Q: An aspartate juts from a helix of the Rhodococcus tail assembly chaperone, ringed by side chains from a designed nanobody. What does the starting interface look like?

The target is: MASWPDALSLIGPIERPDAMAGFVYNPAEFKKFKVDIVENGKTISYEIPLTSYIPPEVTDYADSMIVERTNEVQKVRDERNENRQPIVGADPETAYPSNLDVLAWMLEMIEPDLAKHVAKWPYGARNEFWTRWQEESKLPVEKSEASSDSSDATE

The starting nanobody is: EVQLVESGGGVVQPGGSLRLSCAASGFSLDNYYTYWYRQAAGIERELIASISATGKTRYVDSVKGRFTISRDNSENTMYLQMNSLRAEDTGLYYCARSQYPGRFFFGFRDYWGQGTLVTVSS

A model of the two together, with the target as the first chain:
């Protein structure tokens, strides 16, 4: 290691150690999902990672919350069944987690100020935001159509 | 195409054990969150366990300590080891995968297997 000063001085680990590689890992260059919110004639802008670039601890947190909410819901459902009370589909106490719950949990970790705005939106707007974020996050692997295609030519 | 095929269900006495398998094809298990669900008669499917793309496992309280989710990436197969089975564990067991690579559709399970039946009775 390390102590190859001449090699390090020629390439410099911080400056360009990866300049000779076929791949450079640079998070600052990752494409982001841009969100503009118009409020009182003003625009508030946010950028969040595309979904494939969200840190694992965010998705792990959301998964933990899914399990916790499922446990809470199951407890309520069990009590209602024991008391012969109905399970009503519109009742939030008996609804298992949805994708919009996951959205809220992830945004709270990624960009809390944006999460506060989104939490106030009607269902349709939240669902559209979730849908658009997922669609913009699809990586255009060779699939751009240039991949001839058929695609199945997988490697 | 993406496929998930469950197997290993059967009839077992209370206190017994079973190991379920979920063979995956068309994708690599270590790129997705994957799940086990179960469905008792007259109830919607309920989550029982998850395993993240990096191998982290979680369980709902009703199975914690009795069930173990795992996977073998070289066989592209996920497992559910079920011990200390109870009558209330009877149901159809499904494996499921998140819709997209990565981790984003935790509650969004577009790919399901056909289910394997577990019956716990004396």
């Amino acid at each position: 290691m390390a102590s190859w000063p001449d090699a390090l001085s020629l390439i410099g680990p911080i400056e360009r150690p990866d300049a000779m590689a076929g791949f450079v890992y640079n998070p600052a260059e990752f494409k982001k999902f841009k969100v503009d919110i118009v409020e009182n004639g003003k625009t508030i802008s946010y950028e969040i990672p595309l979904t494939s670039y969200i840190p694992p601890e965010v998705t792990d947190y959301a998964d933990s919350m899914i399990v916790e909410r499922t446990n809470e819901v199951q407890k309520v459902r069990d009590e209602r069944n024991e008391n012969r009370q109905p399970i009503v589909g519109a009742d939030p106490e008996t609804a298992y987690p949805s994708n919009l719950d996951v959205l809220a949990w992830m945004l709270e970790m990624i960009e809390p100020d944006l999460a506060k705005h989104v939490a106030k939106w009607p269902y349709g707007a939240r669902n559209e935001f979730w849908t658009r974020w997922q669609e913009e996050s699809k990586l255009p692997v060779e699939k751009s159509e240039a991949s001839s295609d058929s695609s199945d030519a997988t490697e | 195409e993406v496929q998930l095929v469950e197997s290993g269900g059967g009839v077992v006495q209370p206190g017994g054990s079973l190991r379920l398998s979920c063979a995956a094809s068309g994708f690599s298990l270590d790129n997705y969150y994957t799940y086990w669900y179960r469905q008792a008669a007259g109830i919607e499917r309920e989550l029982i366990a998850s395993i993240s793309a990096t191998g982290k496992t979680r369980y709902v309280d009703s199975v914690k300590g009795r069930f173990t989710i795992s996977r073998d990436n070289s066989e592209n197969t996920m497992y559910l080891q079920m011990n200390s089975l109870r009558a209330e564990d009877t149901g159809l067991y499904y494996c499921a995968r998140s819709q997209y690579p990565g981790r984003f559709f935790f509650g969004f399970r577009d790919y399901w297997g056909q289910g394997t039946l577990v019956t716990v009775s004396s």

A: Every structure and binding verdict here is a prediction from a modelled interface, not a measurement. Numbering is sequential along each chain, with no antibody scheme.

That aspartate is target D63, met by binder Y33 in CDR1, S50 and R58 in CDR2, and F106 in CDR3. Further along the helix, the binder's framework joins in: V60 rests on target T70, D61 hydrogen-bonds to target N71, and E44 forms a salt bridge with target R77.

Q: Binder R58 forms salt bridges with target D60 and D63, bonds to the D60 backbone, and lies against D63, S64 and V67. How does R58A rank against the start, our incumbent?

A: Far below it in predicted binding. A58 only grazes target D63 and V67, the pose moves, and binder K56 loses its salt bridge to target D60. Alanine is probably too small to brace CDR2 against the helix.

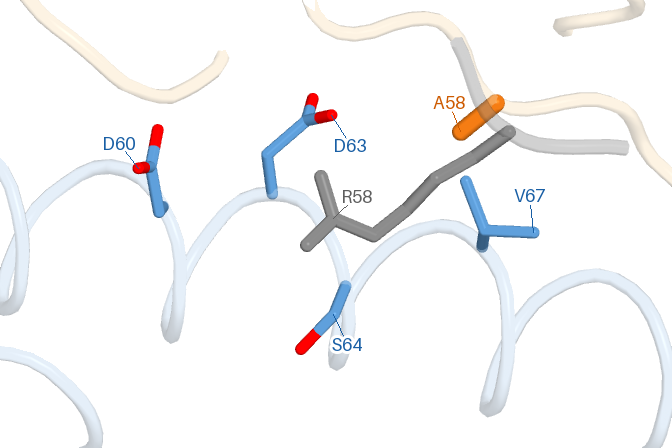
R58A, with the old side chain gray, the new one orange, and target D60, D63, S64 and V67 blue. Dashes in these pictures mark polar contacts in a single prediction; the description keeps to bonds found in a majority of the models.

Q: Binder Y33 lies against target T59 and D63 and hydrogen-bonds to T59 and the D60 backbone, while binder Y35 grazes D63. Do Y33A and Y35R make the binder stick better?

A: No, predicted binding stays roughly where it is. Neither new residue holds a contact, and in the shifted pose binder S50 and R58 lose their polar links to target D63. The contacts don't explain why this costs so little.

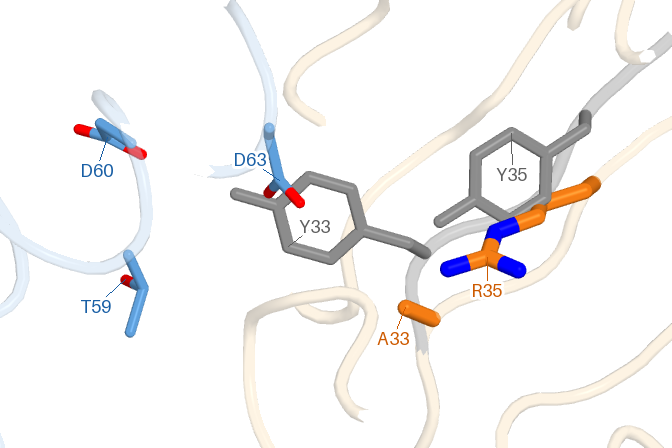
Y33A and Y35R, with target T59, D60 and D63.

Q: Binder F104 rests on target T59, as Y33 does. If I introduce Y33Q and F104P, does binding go down?

A: No, it is predicted to hold steady. Q33 hydrogen-bonds to target D63, and P104 sits against T59 and D63. Binder S50 and R58 again lose their polar links to D63, so gains and losses may cancel.

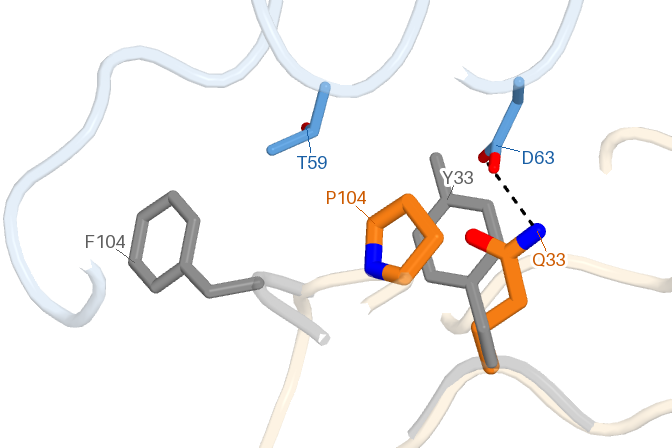
F104P and Y33Q near target T59 and D63, with the old binder laid onto the new pose.

Q: Binder K56 pairs with target D60, and binder F108 leans on target N99. Where does a variant with Y33T, K56N and F108R rank?

A: Below the incumbent in the predictions. T33 and N56 merely brush the helix, R108 has no stable partner, and binder R58 loses its salt bridges. A looser hold on the target's aspartates is a plausible cause, though no single mutation can be blamed.

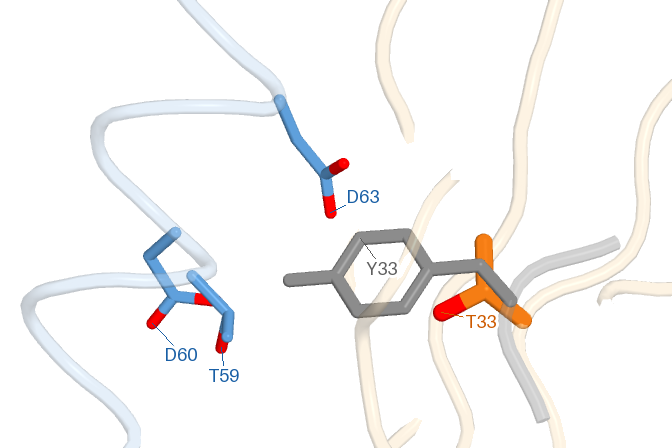
Y33T, with target T59, D60 and D63.

Q: Binder Y33 and K56 both reach target D60. Do Y33W and K56L improve binding?

A: No, predicted binding is far worse, and no reliable pose emerges from which to read contacts. Tryptophan may crowd the helix, and leucine cannot pair with an aspartate, but both explanations are conjecture.

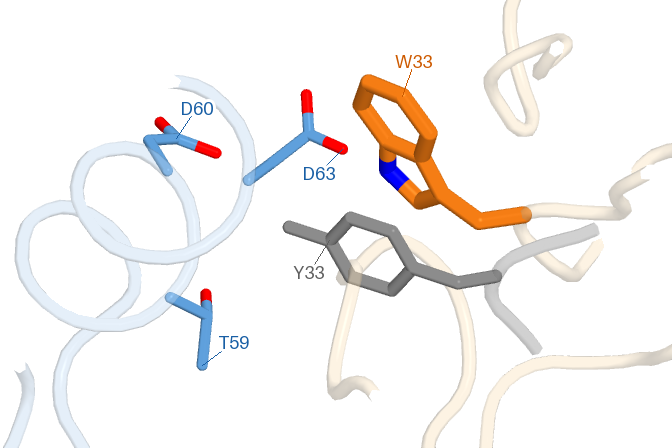
Y33W, with target T59, D60 and D63.

Q: Binder G107 skims target I66, N99 and V102. Does binding drop with G107Q?

A: No, it holds steady in the model. The pose adjusts and Q107 settles against target N99, a contact that apparently adds little.

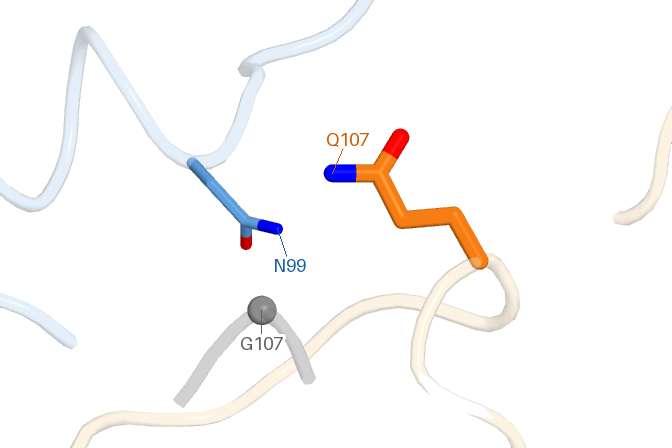
G107Q near target N99, with the old binder laid onto the new pose.

Q: In the binder, Y100 grazes target Q134, R103 has no lasting contact, and F108 meets target N99. How do Y100R, R103K and F108L rank together?

A: Level with the incumbent, as computed. R100 brushes target S52, S137, K138 and E155, K103 brushes target T51, and L108 loses touch. A new hydrogen bond from binder E46 to target Q74 may offset binder F106 leaving target I66 and V102.

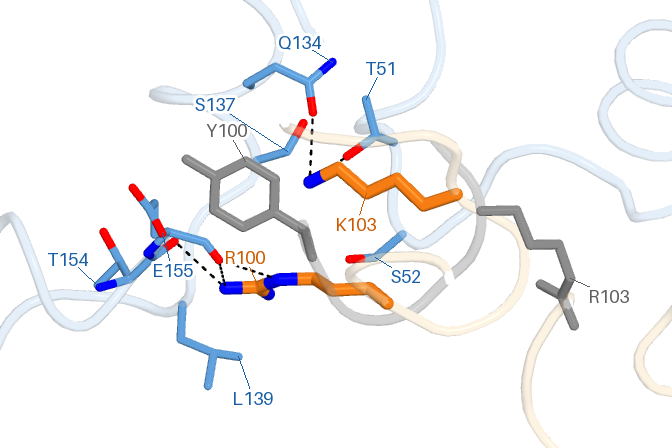
Y100R and R103K, with target residues including T51, S52, Q134, S137 and E155.

Q: Binder S50 hydrogen-bonds to target D63, and binder R58 stretches from target D60 to V67. Do S50N and R58G help it stick?

A: No, they make predicted binding far worse, leaving no trustworthy pose. Glycine removes the side chain that lies along the helix, which would fit the R58A result, although S50N may contribute.

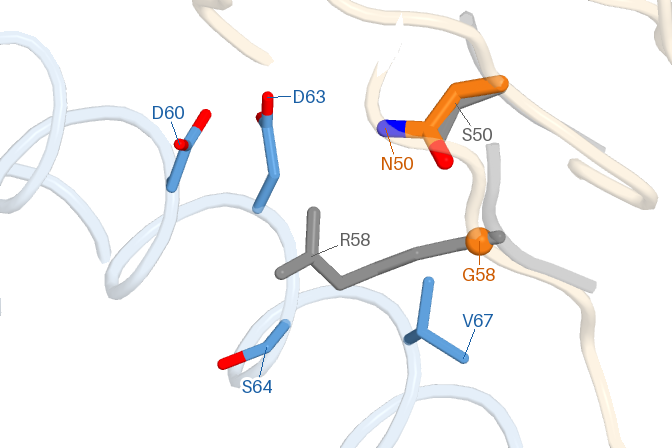
R58G and S50N, with target D60, D63, S64 and V67.

Q: Binder F106 nestles among target T59, A62, D63, I66 and V102, while binder R103 lacks a steady partner. With R103M and F106Y, does binding go down?

A: No, it is predicted to go up, and this variant becomes the incumbent. In a shifted pose, M103 lies against target M106, while Y106 only grazes target N99. Trading an idle charge for a nonpolar contact could help, but the mutations aren't separated, and the contacts don't explain why losing the phenylalanine's packing is tolerated.

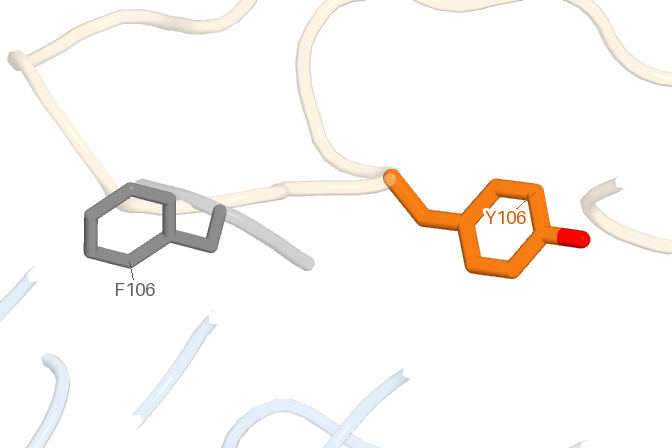
F106Y, with the old binder laid onto the new pose and no target residue close enough to draw.

Q: Binder M103 now meets target M106, and binder Y100 skims target T51, Q134 and K138. Where do Y100G and M103S rank?

A: Level with the new incumbent in predicted binding, so neither is kept. Both positions lose contact, but binder Y33 gains a bond to the target D60 backbone and binder Y106 reaches target I66. That rearrangement may compensate, so the methionine seems dispensable here.

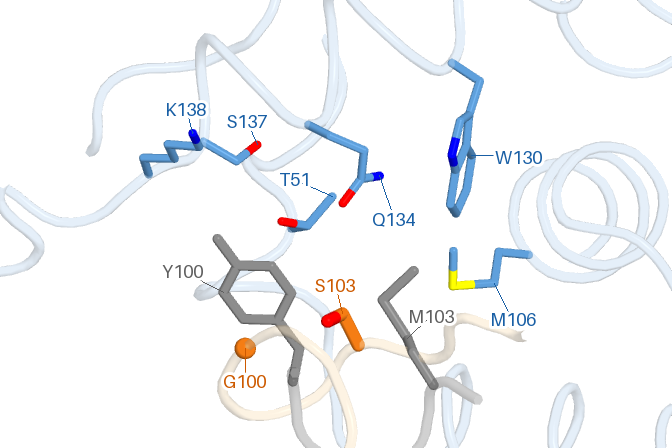
M103S and Y100G, with target T51, M106, W130, Q134, S137 and K138.

Q: In the incumbent, F104 only brushes target I66. Does F104P alone make the binder stick better?

A: Yes, it improves predicted binding and is carried forward. P104 fits against target T59 and D63. Binder Y33 and R58 gain bonds to the target D60 backbone, and binder Y100 settles on target Q134. Proline's compact, rigid ring probably helps seat CDR3. Its earlier neutral showing comes with Y33Q and a different loop sequence, either of which could mask a benefit.

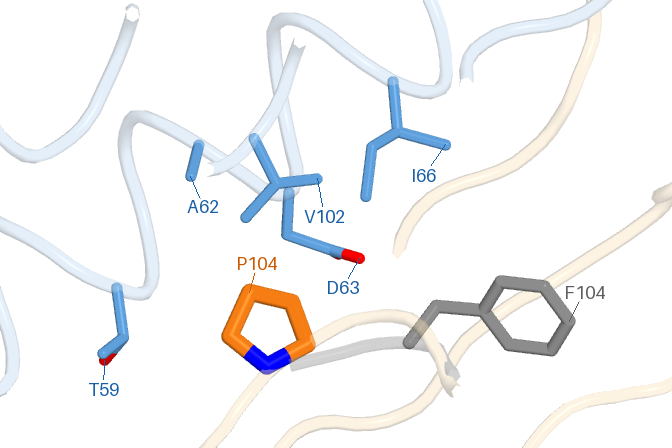
F104P, with target T59, A62, D63, I66 and V102.

Q: Binder R58 now bonds to the target D60 backbone, pairs with D63 and lies along S64 and V67. If I introduce R58V, does binding fall?

A: No, the prediction holds steady, and the incumbent stays. V58 keeps the packing against target V67, while binder Y35 picks up a hydrogen bond to target D63. In this background, enough bulk to reach V67 seems to matter more than positive charge.

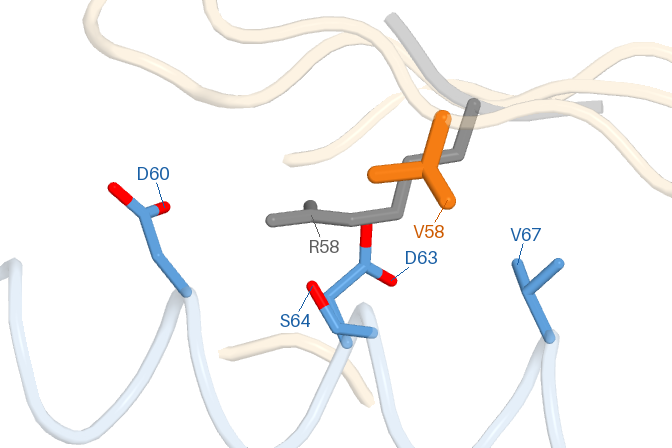
R58V, with target D60, D63, S64 and V67.

Q: Binder N31 has no steady contact, Y33 bonds to target T59 and D60 while covering D63, and binder Y35 grazes D63. How do N31S, Y33D and Y35V rank?

A: Below the incumbent, by prediction. S31 and V35 hold no contacts, and D33 puts a negative charge near target D63, which loses its links to binder S50 and P104 and its salt bridge with R58. Repulsion is a likely contributor.

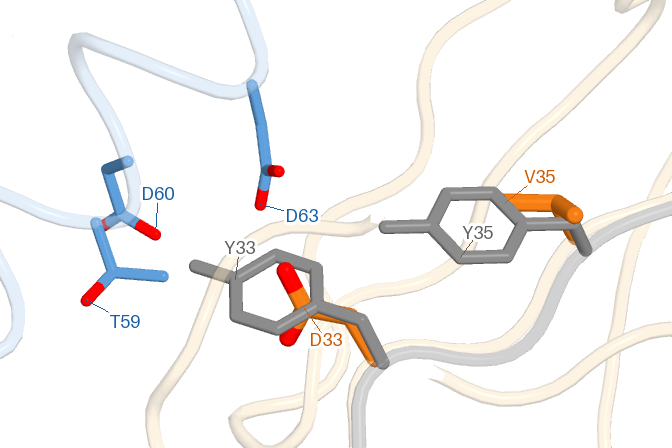
Y33D and Y35V, with target T59, D60 and D63.

Q: Binder Y100 rests on target Q134 and K138, while binder Y33 and R58 flank target D63. Do Y33T, R58A and Y100N improve binding?

A: No, modelled binding is far worse. N100 hydrogen-bonds to target Q134 and T33 to target D63, but A58 scarcely reaches target V67, and binder P104 comes off the helix. The new bonds apparently cannot replace that packing.

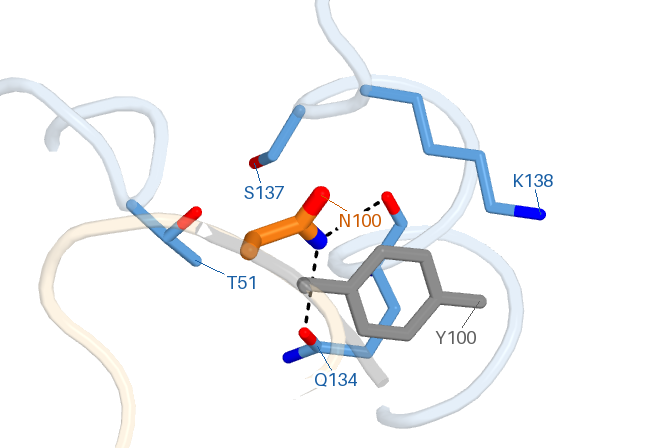
Y100N, with target T51, Q134, S137 and K138.

Q: Binder Y33 hydrogen-bonds to target T59 and D60. Does binding go down when Y33F removes its hydroxyl?

A: No, it is expected to hold steady, and tyrosine stays. F33 loses those bonds but still covers target T59 and D63, suggesting that the ring contributes more than the hydroxyl.

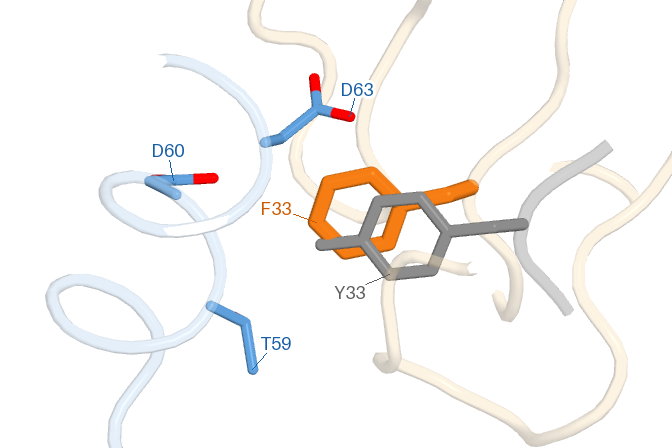
Y33F, with target T59, D60 and D63.

Q: Besides Y33 on the helix, the binder has M103 against target T51 and M106, and F105 against target N99. Where do Y33N, M103S and F105M rank?

A: Below the incumbent in computed binding. The new side chains make only glancing contacts. Binder Y35 engages target D63, but binder S50, R58 and P104 lose interactions with it. The combined loss of packing probably outweighs the gain.

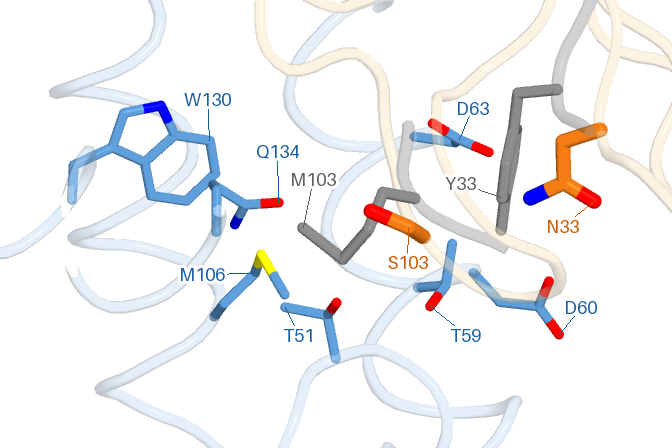
M103S and Y33N, with target residues including T51, T59, D63 and M106.

Q: Binder Y59 grazes target V67, P104 sits on target T59 and D63, and F105 meets target N99. Do Y59H, P104D and F105E make it stick better?

A: No, predicted binding worsens. H59 still grazes target V67, and E105 only skims target I66, N99 and V102. D104 touches target I66 and bonds to the D63 backbone, but brings its charge close to that aspartate. As with Y33D, repulsion is a reasonable suspect.

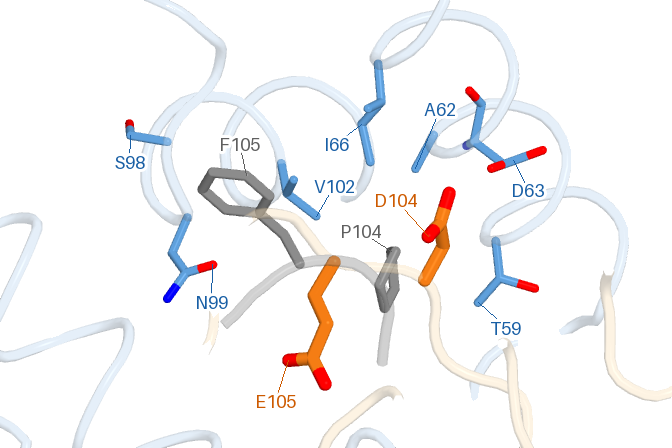
P104D and F105E, with target residues including T59, D63, I66 and N99.

Q: Binder R58 still pairs with target D63, F105 leans on target N99, and the backbone of binder Y106 bonds to N99. With R58N, F105S and Y106A, does binding drop?

A: No, predicted binding rises, making this the incumbent. N58 hydrogen-bonds to target D63 and stays against S64 and V67. S105 makes only light contact, while A106 keeps the backbone bond and tucks against target I66, P97 and S98. Binder Y35 also bonds to target D63, and binder L47 meets target V67. Smaller side chains may let CDR3 sit closer, though no mutation can take sole credit.

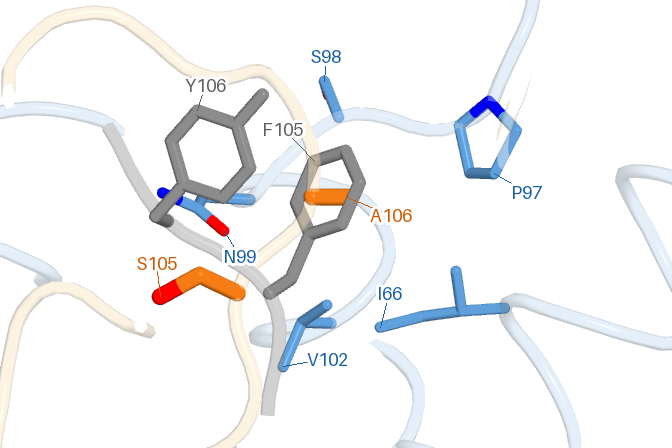
Y106A and F105S near target I66, P97, S98, N99 and V102, with the old binder laid onto the new pose.

Q: Which design is best overall?

A: This last one, which differs from the start by R58N, R103M, F104P, F105S and F106A. Its predicted binding is far better than the start's, and its interface is modelled with confidence.

Its sequence is: EVQLVESGGGVVQPGGSLRLSCAASGFSLDNYYTYWYRQAAGIERELIASISATGKTNYVDSVKGRFTISRDNSENTMYLQMNSLRAEDTGLYYCARSQYPGMPSAGFRDYWGQGTLVTVSS

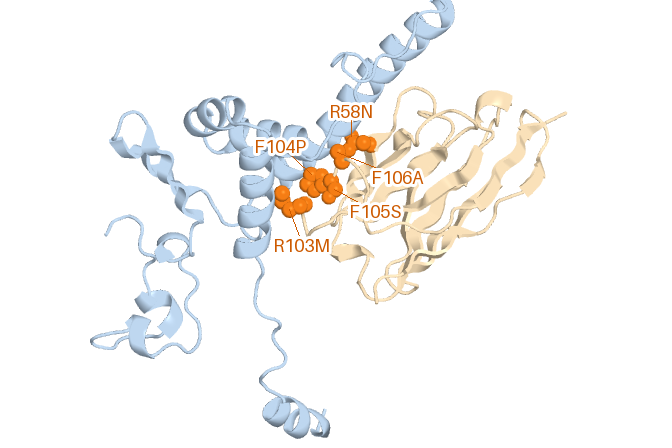
The final complex, with the target pale blue, the binder pale orange, and side chains that differ from the start as orange spheres.

Q: What does this target want from a binder?

A: The predictions favor close packing along the target helix from T59 to V67, with hydrogen-bond donors around D63. Binder Y35, S50 and N58 supply those without a positive charge. Binder position 58 does best with a side chain that reaches target V67, as arginine, valine and asparagine do. At binder 33, tyrosine or phenylalanine covers target T59 and D63, although some variants without the ring hold level.

In CDR3, proline at 104 is the only mutation with a predicted gain on its own. The favored combination also has methionine at 103 against target T51, M106 and W130, and small residues at binder 105 and 106. Framework E44, V60 and D61 keep their contacts with target R77, T70 and N71, but no variant tests them.

The predictions disfavor alanine or glycine at binder 58, as well as combinations that put aspartate at 33 or 104 beside target D63, replace Y33 and K56 together, or strip packing from Y33 and CDR3 at once.